# Tuning a nanobody against a bacterial ACB domain-containing protein

The target, a bacterial ACB domain-containing protein: MNLDDNFKSAADRATKLPKRPPNDILLQLYALYKQGNEGDVTGDRPGFADFEGRAKFDAWNKIKGKSNDEAKQEYISLVEKLEQEAAG

The starting nanobody, numbered sequentially along its chain: QVQLQESGGGLVQPGGSLRLSCAASGRTSIIKNMSWFRQAPGKEREFVAVANLLIDKTFYADSVQGRFTVSRDDAKNTVYLQMNSLKPEDTAVYYCAIEDFFNFGGSPDYWGQGTQVTVSA

This is the structural model for those sequences.
Amino acid sequence: MNLDDNFKSAADRATKLPKRPPNDILLQLYALYKQGNEGDVTGDRPGFADFEGRAKFDAWNKIKGKSNDEAKQEYISLVEKLEQEAAG
Amino acid sequence: QVQLQESGGGLVQPGGSLRLSCAASGRTSIIKNMSWFRQAPGKEREFVAVANLLIDKTFYADSVQGRFTVSRDDAKNTVYLQMNSLKPEDTAVYYCAIEDFFNFGGSPDYWGQGTQVTVSA
């Protein structure tokens, strides 16, 4: 299976994780997913009162410059790690 | 499939209090938001309150700010709405809703059937 197929599979499996990851890991998954699909974050940081939007923007901005393929590979690895930890 | 069941509705006098509960059951979900909405007869469904688990914050509609409090019991997968200082205009069917983290669409994925709250002298 190619990288894109593995990435799509990992995204589907992430929705079915048996344990809720910590919020910082959830934001990391969000950032890697966006970077893999869309590349670098664009636009301005959301307004002060948009706490969720700011958290998501900041997580994505932190990995700015990572290639789409690198982000996909890291997403897959993170999901696999979370699956292994839930099994252990 | 997540199932939501509201309870705690009823008839109460103006100035009274009610506590609504919403229990989530079924397949485990990575929940981002647990929310309360309400719909009065002849009106559109409106936002009441939300517990946002991603940022650990609660938010309220202006009309209920200071009177209603949302809280959670993670062990029971249950969200509560404490409603104080109730007014006749709070009369509505109250709905519990949840939004999954991985559905990036920004609206609730699952809805309860609702519980009636009636505030009348």

All structures and binding changes here are computed predictions, not measurements.

## Variant 1

Q: Is K32W/N52R/L54H/F104K bad news for binding?

A: Yes, predicted binding suffers badly, so the starting design remains the parent. There, binder Lys32 and Asn52 pair with target Glu52, while binder Leu54 and Phe104 rest on target Leu27 and Tyr30 respectively. The variant replaces polar and hydrophobic contacts together, and without a reliable pose, no single mutation can be blamed.

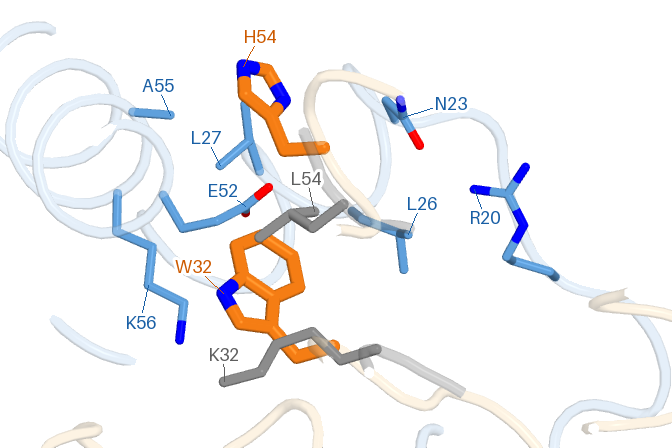
L54H and K32W near target Asn23, Leu27 and Glu52, with old side chains gray, new ones orange and target residues blue. Each close-up shows one of several predicted models, with close polar atoms joined by dashes; some don't hold up in repeat predictions, and the text doesn't count them.

## Variant 2

Q: Is K32N worth synthesizing if my goal is tighter binding?

A: Likely yes: predicted binding improves, making this the new parent. Binder Lys32 forms a salt bridge with target Glu52 but sits near the target's positive Lys56. Neutral Asn32 hydrogen-bonds to Glu52 instead, plausibly keeping the partner while shedding the repulsion. Binder Ile30 and Leu54 also gain packing.

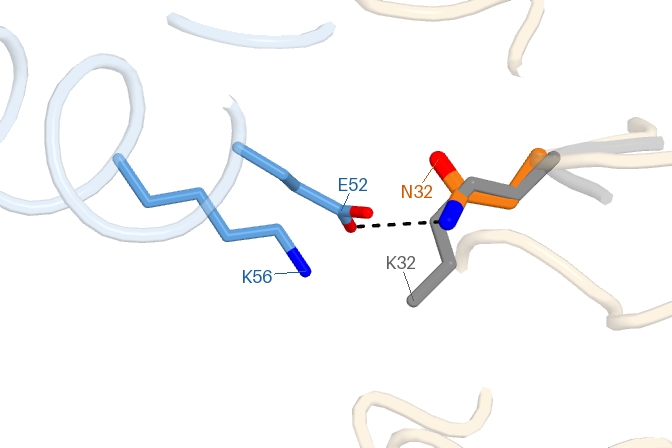
K32N beside target Glu52 and Lys56.

## Variant 3

Q: Does L53Q/K57W/F59V/F101W reduce affinity for the target?

A: Yes, predicted affinity drops sharply. In the parent, binder Lys57 and Phe59 lie against target Phe51, binder Leu53 against target Arg20, and binder Phe101 against target Leu26. Reshaping them all may spoil the fit, but the variant cannot be placed with confidence.

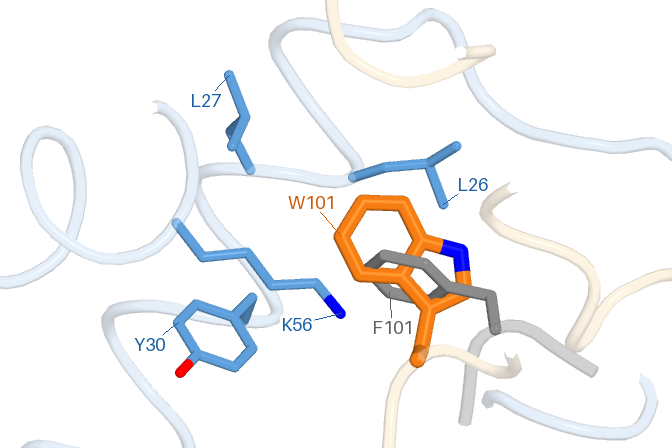
F101W near target Leu26, Leu27 and Tyr30.

## Variant 4

Q: Does N32A/D56G spell trouble for binding?

A: Yes, modelled binding is far weaker. Alanine cannot make binder Asn32's hydrogen bond to target Glu52. Binder Asp56 has no lasting target contact, though glycine could loosen its loop, CDR2. With no trustworthy pose, both explanations are guesses.

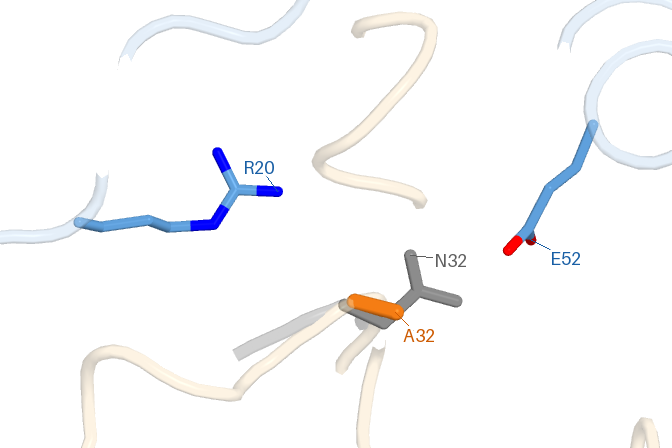
N32A near target Arg20 and Glu52.

## Variant 5

Q: Is L54W worth making for a tighter grip?

A: No, it is predicted to bind far worse. Binder Leu54 nestles among target Asn23, Leu27, Glu52 and Lys56, with a backbone hydrogen bond to Asn23. Tryptophan is probably too bulky for that space, although no dependable pose emerges to confirm it.

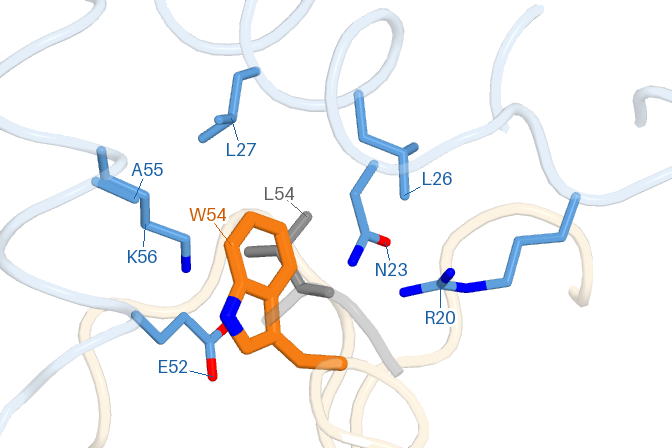
L54W among target Asn23, Leu27, Glu52 and Lys56.

## Variant 6

Q: Does N32R/F102W/N103D/G106D lower affinity?

A: Yes, computed affinity falls steeply. Binder Arg32 restores the salt bridge to target Glu52, along with the like charge near target Lys56. Binder Trp102 keeps phenylalanine's contacts and also reaches target Tyr33 and Tyr75, while neither new aspartate finds a steady partner. Extra contacts do not guarantee a better design.

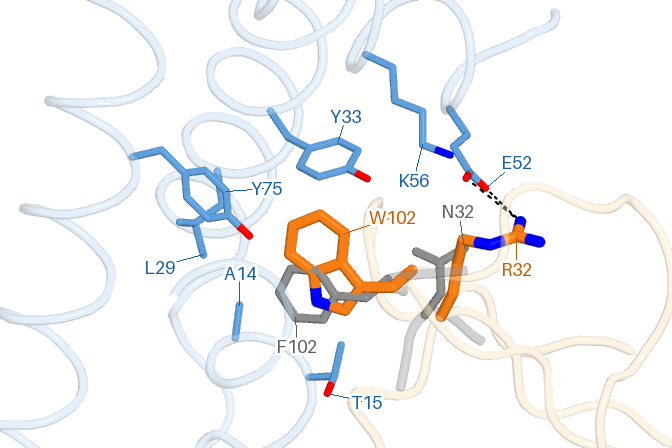
F102W and N32R with target Tyr33, Glu52, Lys56 and Tyr75.

## Variant 7

Q: Is N32Q/N52D bad news for binding?

A: Yes, predicted binding suffers. Binder Gln32 hydrogen-bonds to target Glu52 and Lys56, but binder Asp52 trades asparagine's hydrogen bond to Glu52 for a negative charge beside it. That repulsion may contribute, as may some lost packing by binder Leu54.

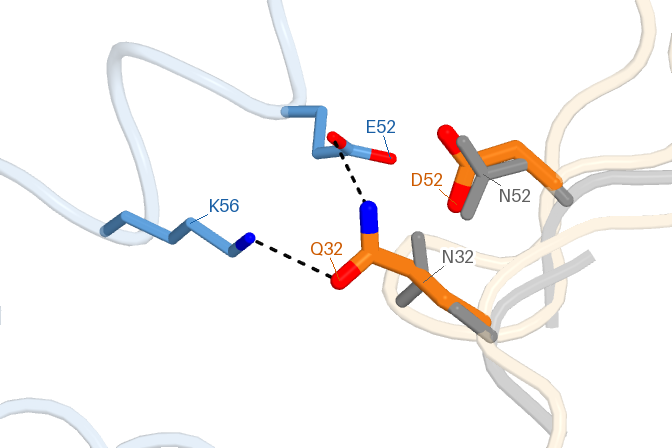
N32Q and N52D beside target Glu52 and Lys56.

## Variant 8

Q: Is N33S/E99R worth synthesizing for tighter binding?

A: Likely yes: binding is predicted to strengthen, and both mutations carry forward. Binder Glu99 holds a negative charge near target Glu52, whereas Arg99 forms a salt bridge with it, despite nearby target Lys56. Binder position 33 makes no steady contact either way, so the charge reversal is the likelier cause, though it is not tested alone.

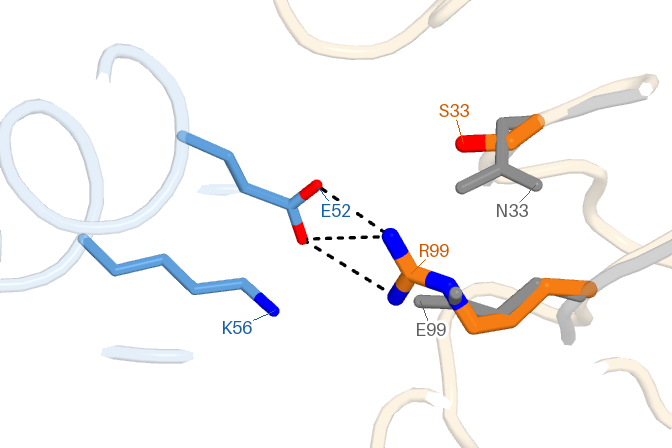
E99R and N33S with target Glu52 and Lys56.

## Variant 9

Q: Does I31E/L53S/F101Y/F104Q reduce affinity?

A: Yes, by a large predicted margin. The binder shifts on the target, and its Gln104 meets target Phe57 and Trp60, whereas Phe104 lay on Tyr30 and Tyr33. Binder Glu31 gains a salt bridge to target Arg20, but binder Asn32, Asn52 and Arg99 lose their polar bonds to target Glu52, apparently a poor trade.

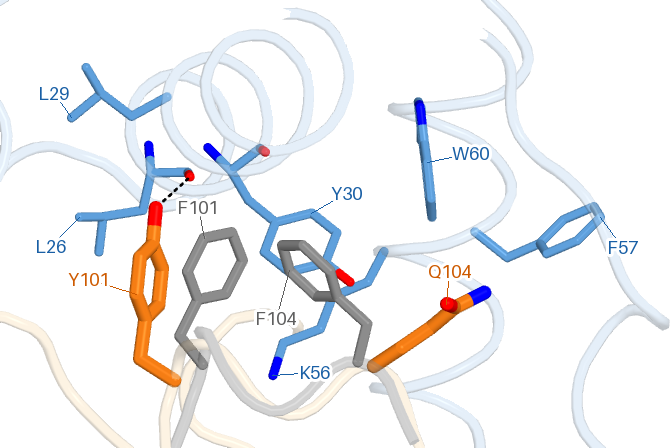
F104Q and F101Y near target Tyr30, Phe57 and Trp60, with the old binder overlaid on the new pose.

## Variant 10

Q: Does I30S/N32Q/I55V/S107D hurt binding?

A: Yes, modelled binding suffers greatly. Binder Ile30 packs against target Arg20 and Leu26, whereas small, polar Ser30 only grazes target Thr15. Binder Gln32 and Val55 keep their predecessors' partners, and Asp107 has none. Lost hydrophobic packing at binder positions 30 and 54 is a plausible cause.

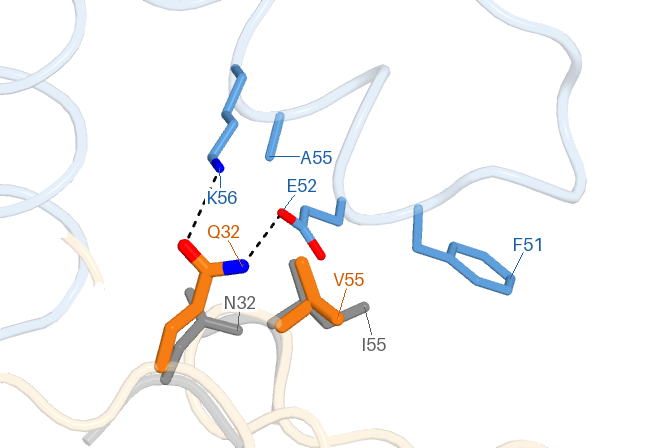
I55V and N32Q near target Phe51, Glu52 and Lys56.

## Variant 11

Q: Is I55V/F101Y a good candidate for tighter binding?

A: No, it is expected to bind far worse. Binder Val55 still touches target Phe51 and Glu52. Binder Tyr101 stays on target Leu26 and adds a hydrogen bond to the backbone of target Ala14, but binder Ile30 loses Leu26. Accommodating the hydroxyl may displace CDR1, the loop carrying Ile30.

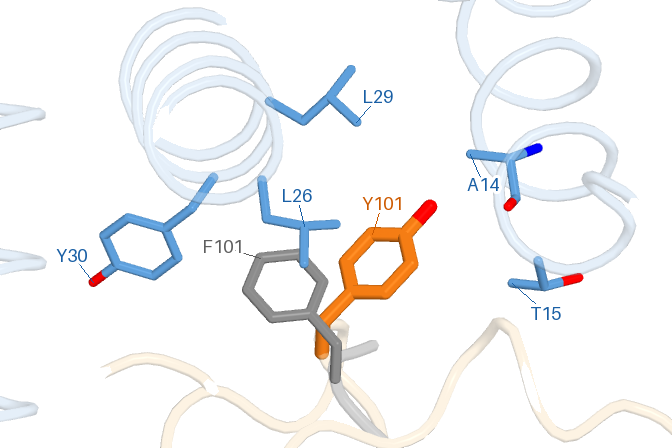
F101Y near target Ala14 and Leu26.

## Variant 12

Q: Does M34R/I55V/D100L/P108I reduce affinity?

A: No, it raises predicted affinity and becomes the parent. Binder Val55 keeps isoleucine's partners, and the other mutated positions have no steady target contact before or after. Binder Ser29 gains a hydrogen bond to the backbone of target Thr15. The effect may be indirect, since the contacts explain little.

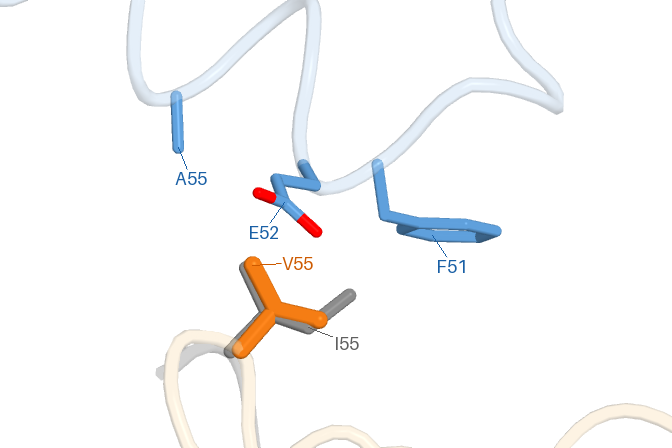
I55V beside target Phe51, Glu52 and Ala55.

## Variant 13

Q: Is L53R/R99G bad news for binding?

A: Yes, predicted binding weakens dramatically. Binder Arg53 keeps leucine's contacts but brings a positive charge up against target Arg20, while binder Gly99 gives up the salt bridge to target Glu52. Either could account for the loss.

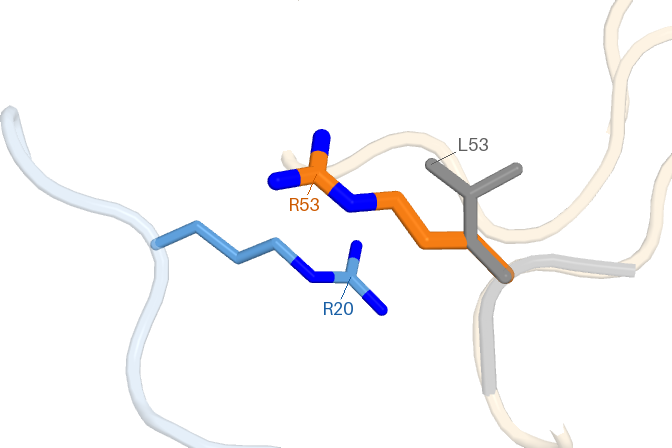
L53R beside target Arg20.

## Variant 14

Q: Is I30Y/N52K/D56G/F59H worth synthesizing?

A: No, computed binding is much poorer. The mutations alter binder Ile30's hydrophobic seat, binder Asn52's hydrogen bond to target Glu52, and binder Phe59's contact with target Phe51. The resulting pose is too uncertain to show which matters.

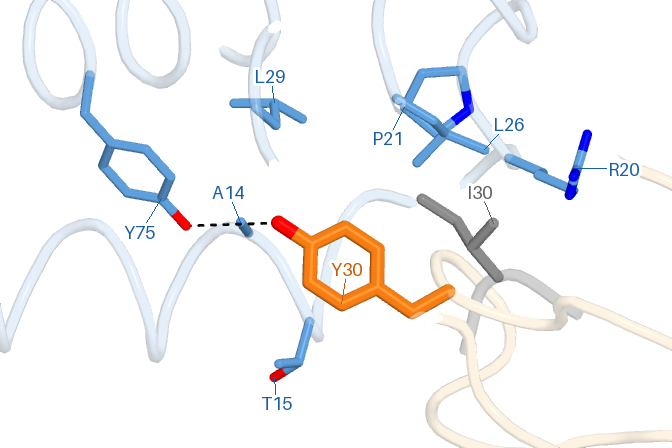
I30Y near target Arg20, Pro21 and Leu26.

## Variant 15

Q: Does F104Y weaken affinity?

A: No, predicted affinity stays about level, and the parent keeps Phe104. Either ring lies against target Tyr30 and Tyr33, suggesting that this aromatic patch tolerates a hydroxyl without rewarding it.

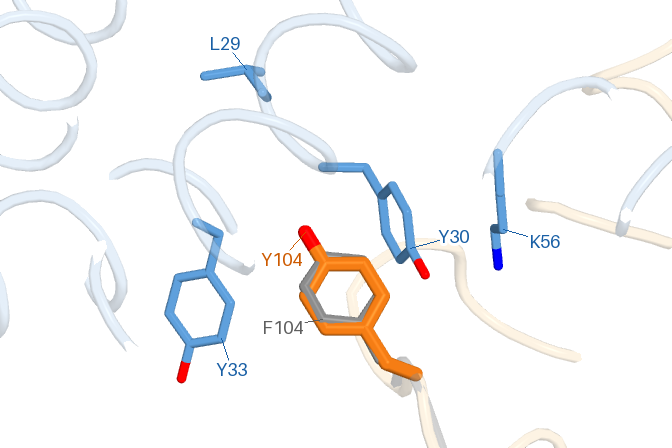
F104Y beside target Tyr30 and Tyr33.

## Variant 16

Q: Does I30Y spell trouble for binding?

A: Yes, the predicted loss is large. Binder Ile30 fits among target Leu17, Arg20, Pro21 and Leu26. Tyr30 adds a hydrogen bond to the backbone of target Ala14 but loses Arg20, and binder Ser29 lets go of target Thr15. The larger ring probably unseats the loop.

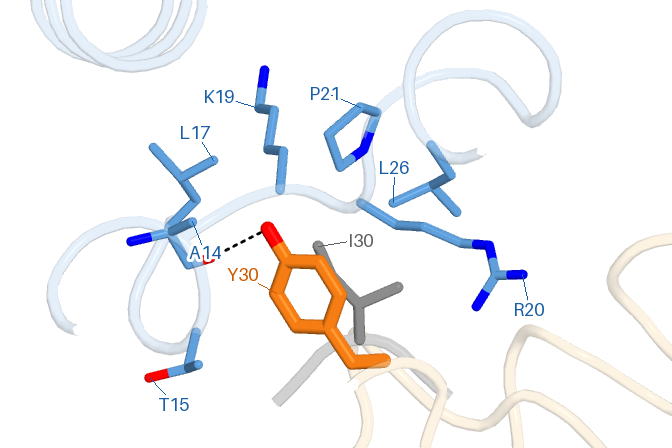
I30Y among target Ala14, Leu17, Arg20, Pro21 and Leu26.

## Variant 17

Q: Is V55I worth making for tighter binding?

A: Probably not: predicted binding looks unchanged, so Val55 stays. Both side chains touch target Phe51 and Glu52. This reversal suggests that variant 12 owes its gain to its other mutations, and variant 11 its loss to F101Y.

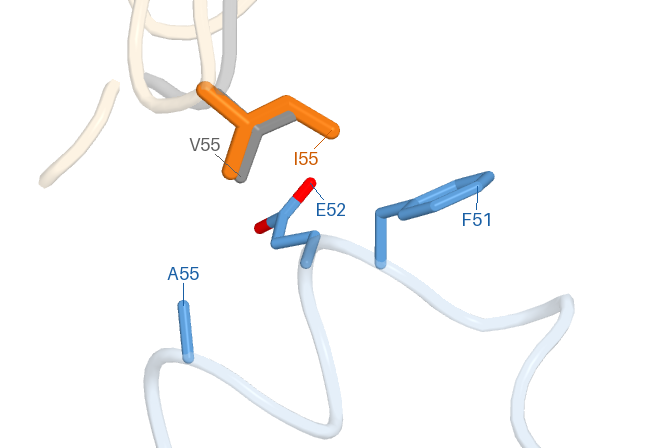
V55I beside target Phe51, Glu52 and Ala55.

## Variant 18

Q: Does D56Q/F101L reduce affinity?

A: Yes, modelled affinity plunges. Binder Gln56 merely brushes target Asn23. Binder Leu101 keeps target Leu26 and adds Tyr30 and Lys56, but binder Ile30 slips off target Leu17, Arg20 and Pro21. As in variant 11, replacing Phe101 may disturb Ile30, though neither variant isolates that change.

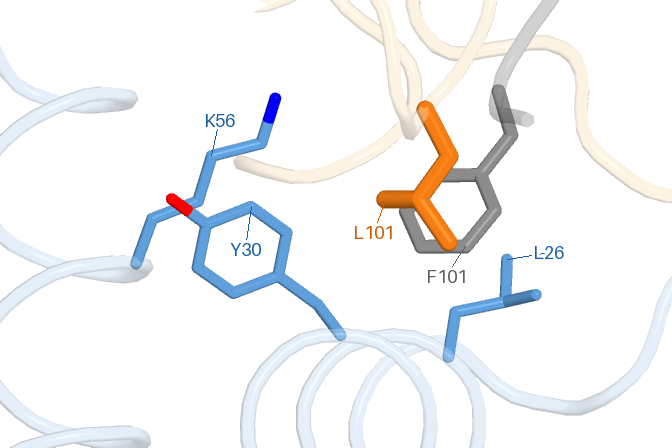
F101L near target Leu26, Tyr30 and Lys56.

## The final design

The best design is variant 12, which carries K32N/N33S/M34R/I55V/E99R/D100L/P108I relative to the start. It is predicted to bind far better than the original, with a confidently modelled interface.

Its sequence: QVQLQESGGGLVQPGGSLRLSCAASGRTSIINSRSWFRQAPGKEREFVAVANLLVDKTFYADSVQGRFTVSRDDAKNTVYLQMNSLKPEDTAVYYCAIRLFFNFGGSIDYWGQGTQVTVSA

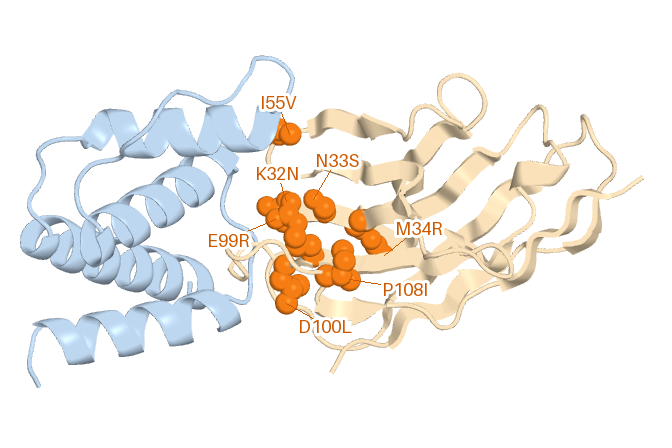
The final complex, with the target pale blue, the binder pale orange and side chains that differ from the start as orange spheres.

## What this target wants

Around target Glu52, the predictions favor neutral hydrogen bonders at binder positions 32 and 52, with asparagine doing best, and arginine at 99. Placement seems to matter: target Lys56 is close by, and a positive charge at binder position 32 fares worse despite its salt bridge.

Elsewhere they favor closely fitting hydrophobic side chains. Binder Ile30 and Leu54 both touch target Leu26, and each is preferred over the larger aromatic tried there. Binder Phe101 also covers Leu26, while Phe102 meets target Ala14 and Thr15. Binder position 104 accepts phenylalanine or tyrosine against target Tyr30 and Tyr33. Binder position 55 accepts valine or isoleucine, joining Lys57 and Phe59 on target Phe51.

The clearest predicted hazard is aromatic bulk at binder positions 30 and 54. Variants with several mutations also argue, less directly, against an acid at 52 or 99, a positive charge at 53, and replacing Phe101.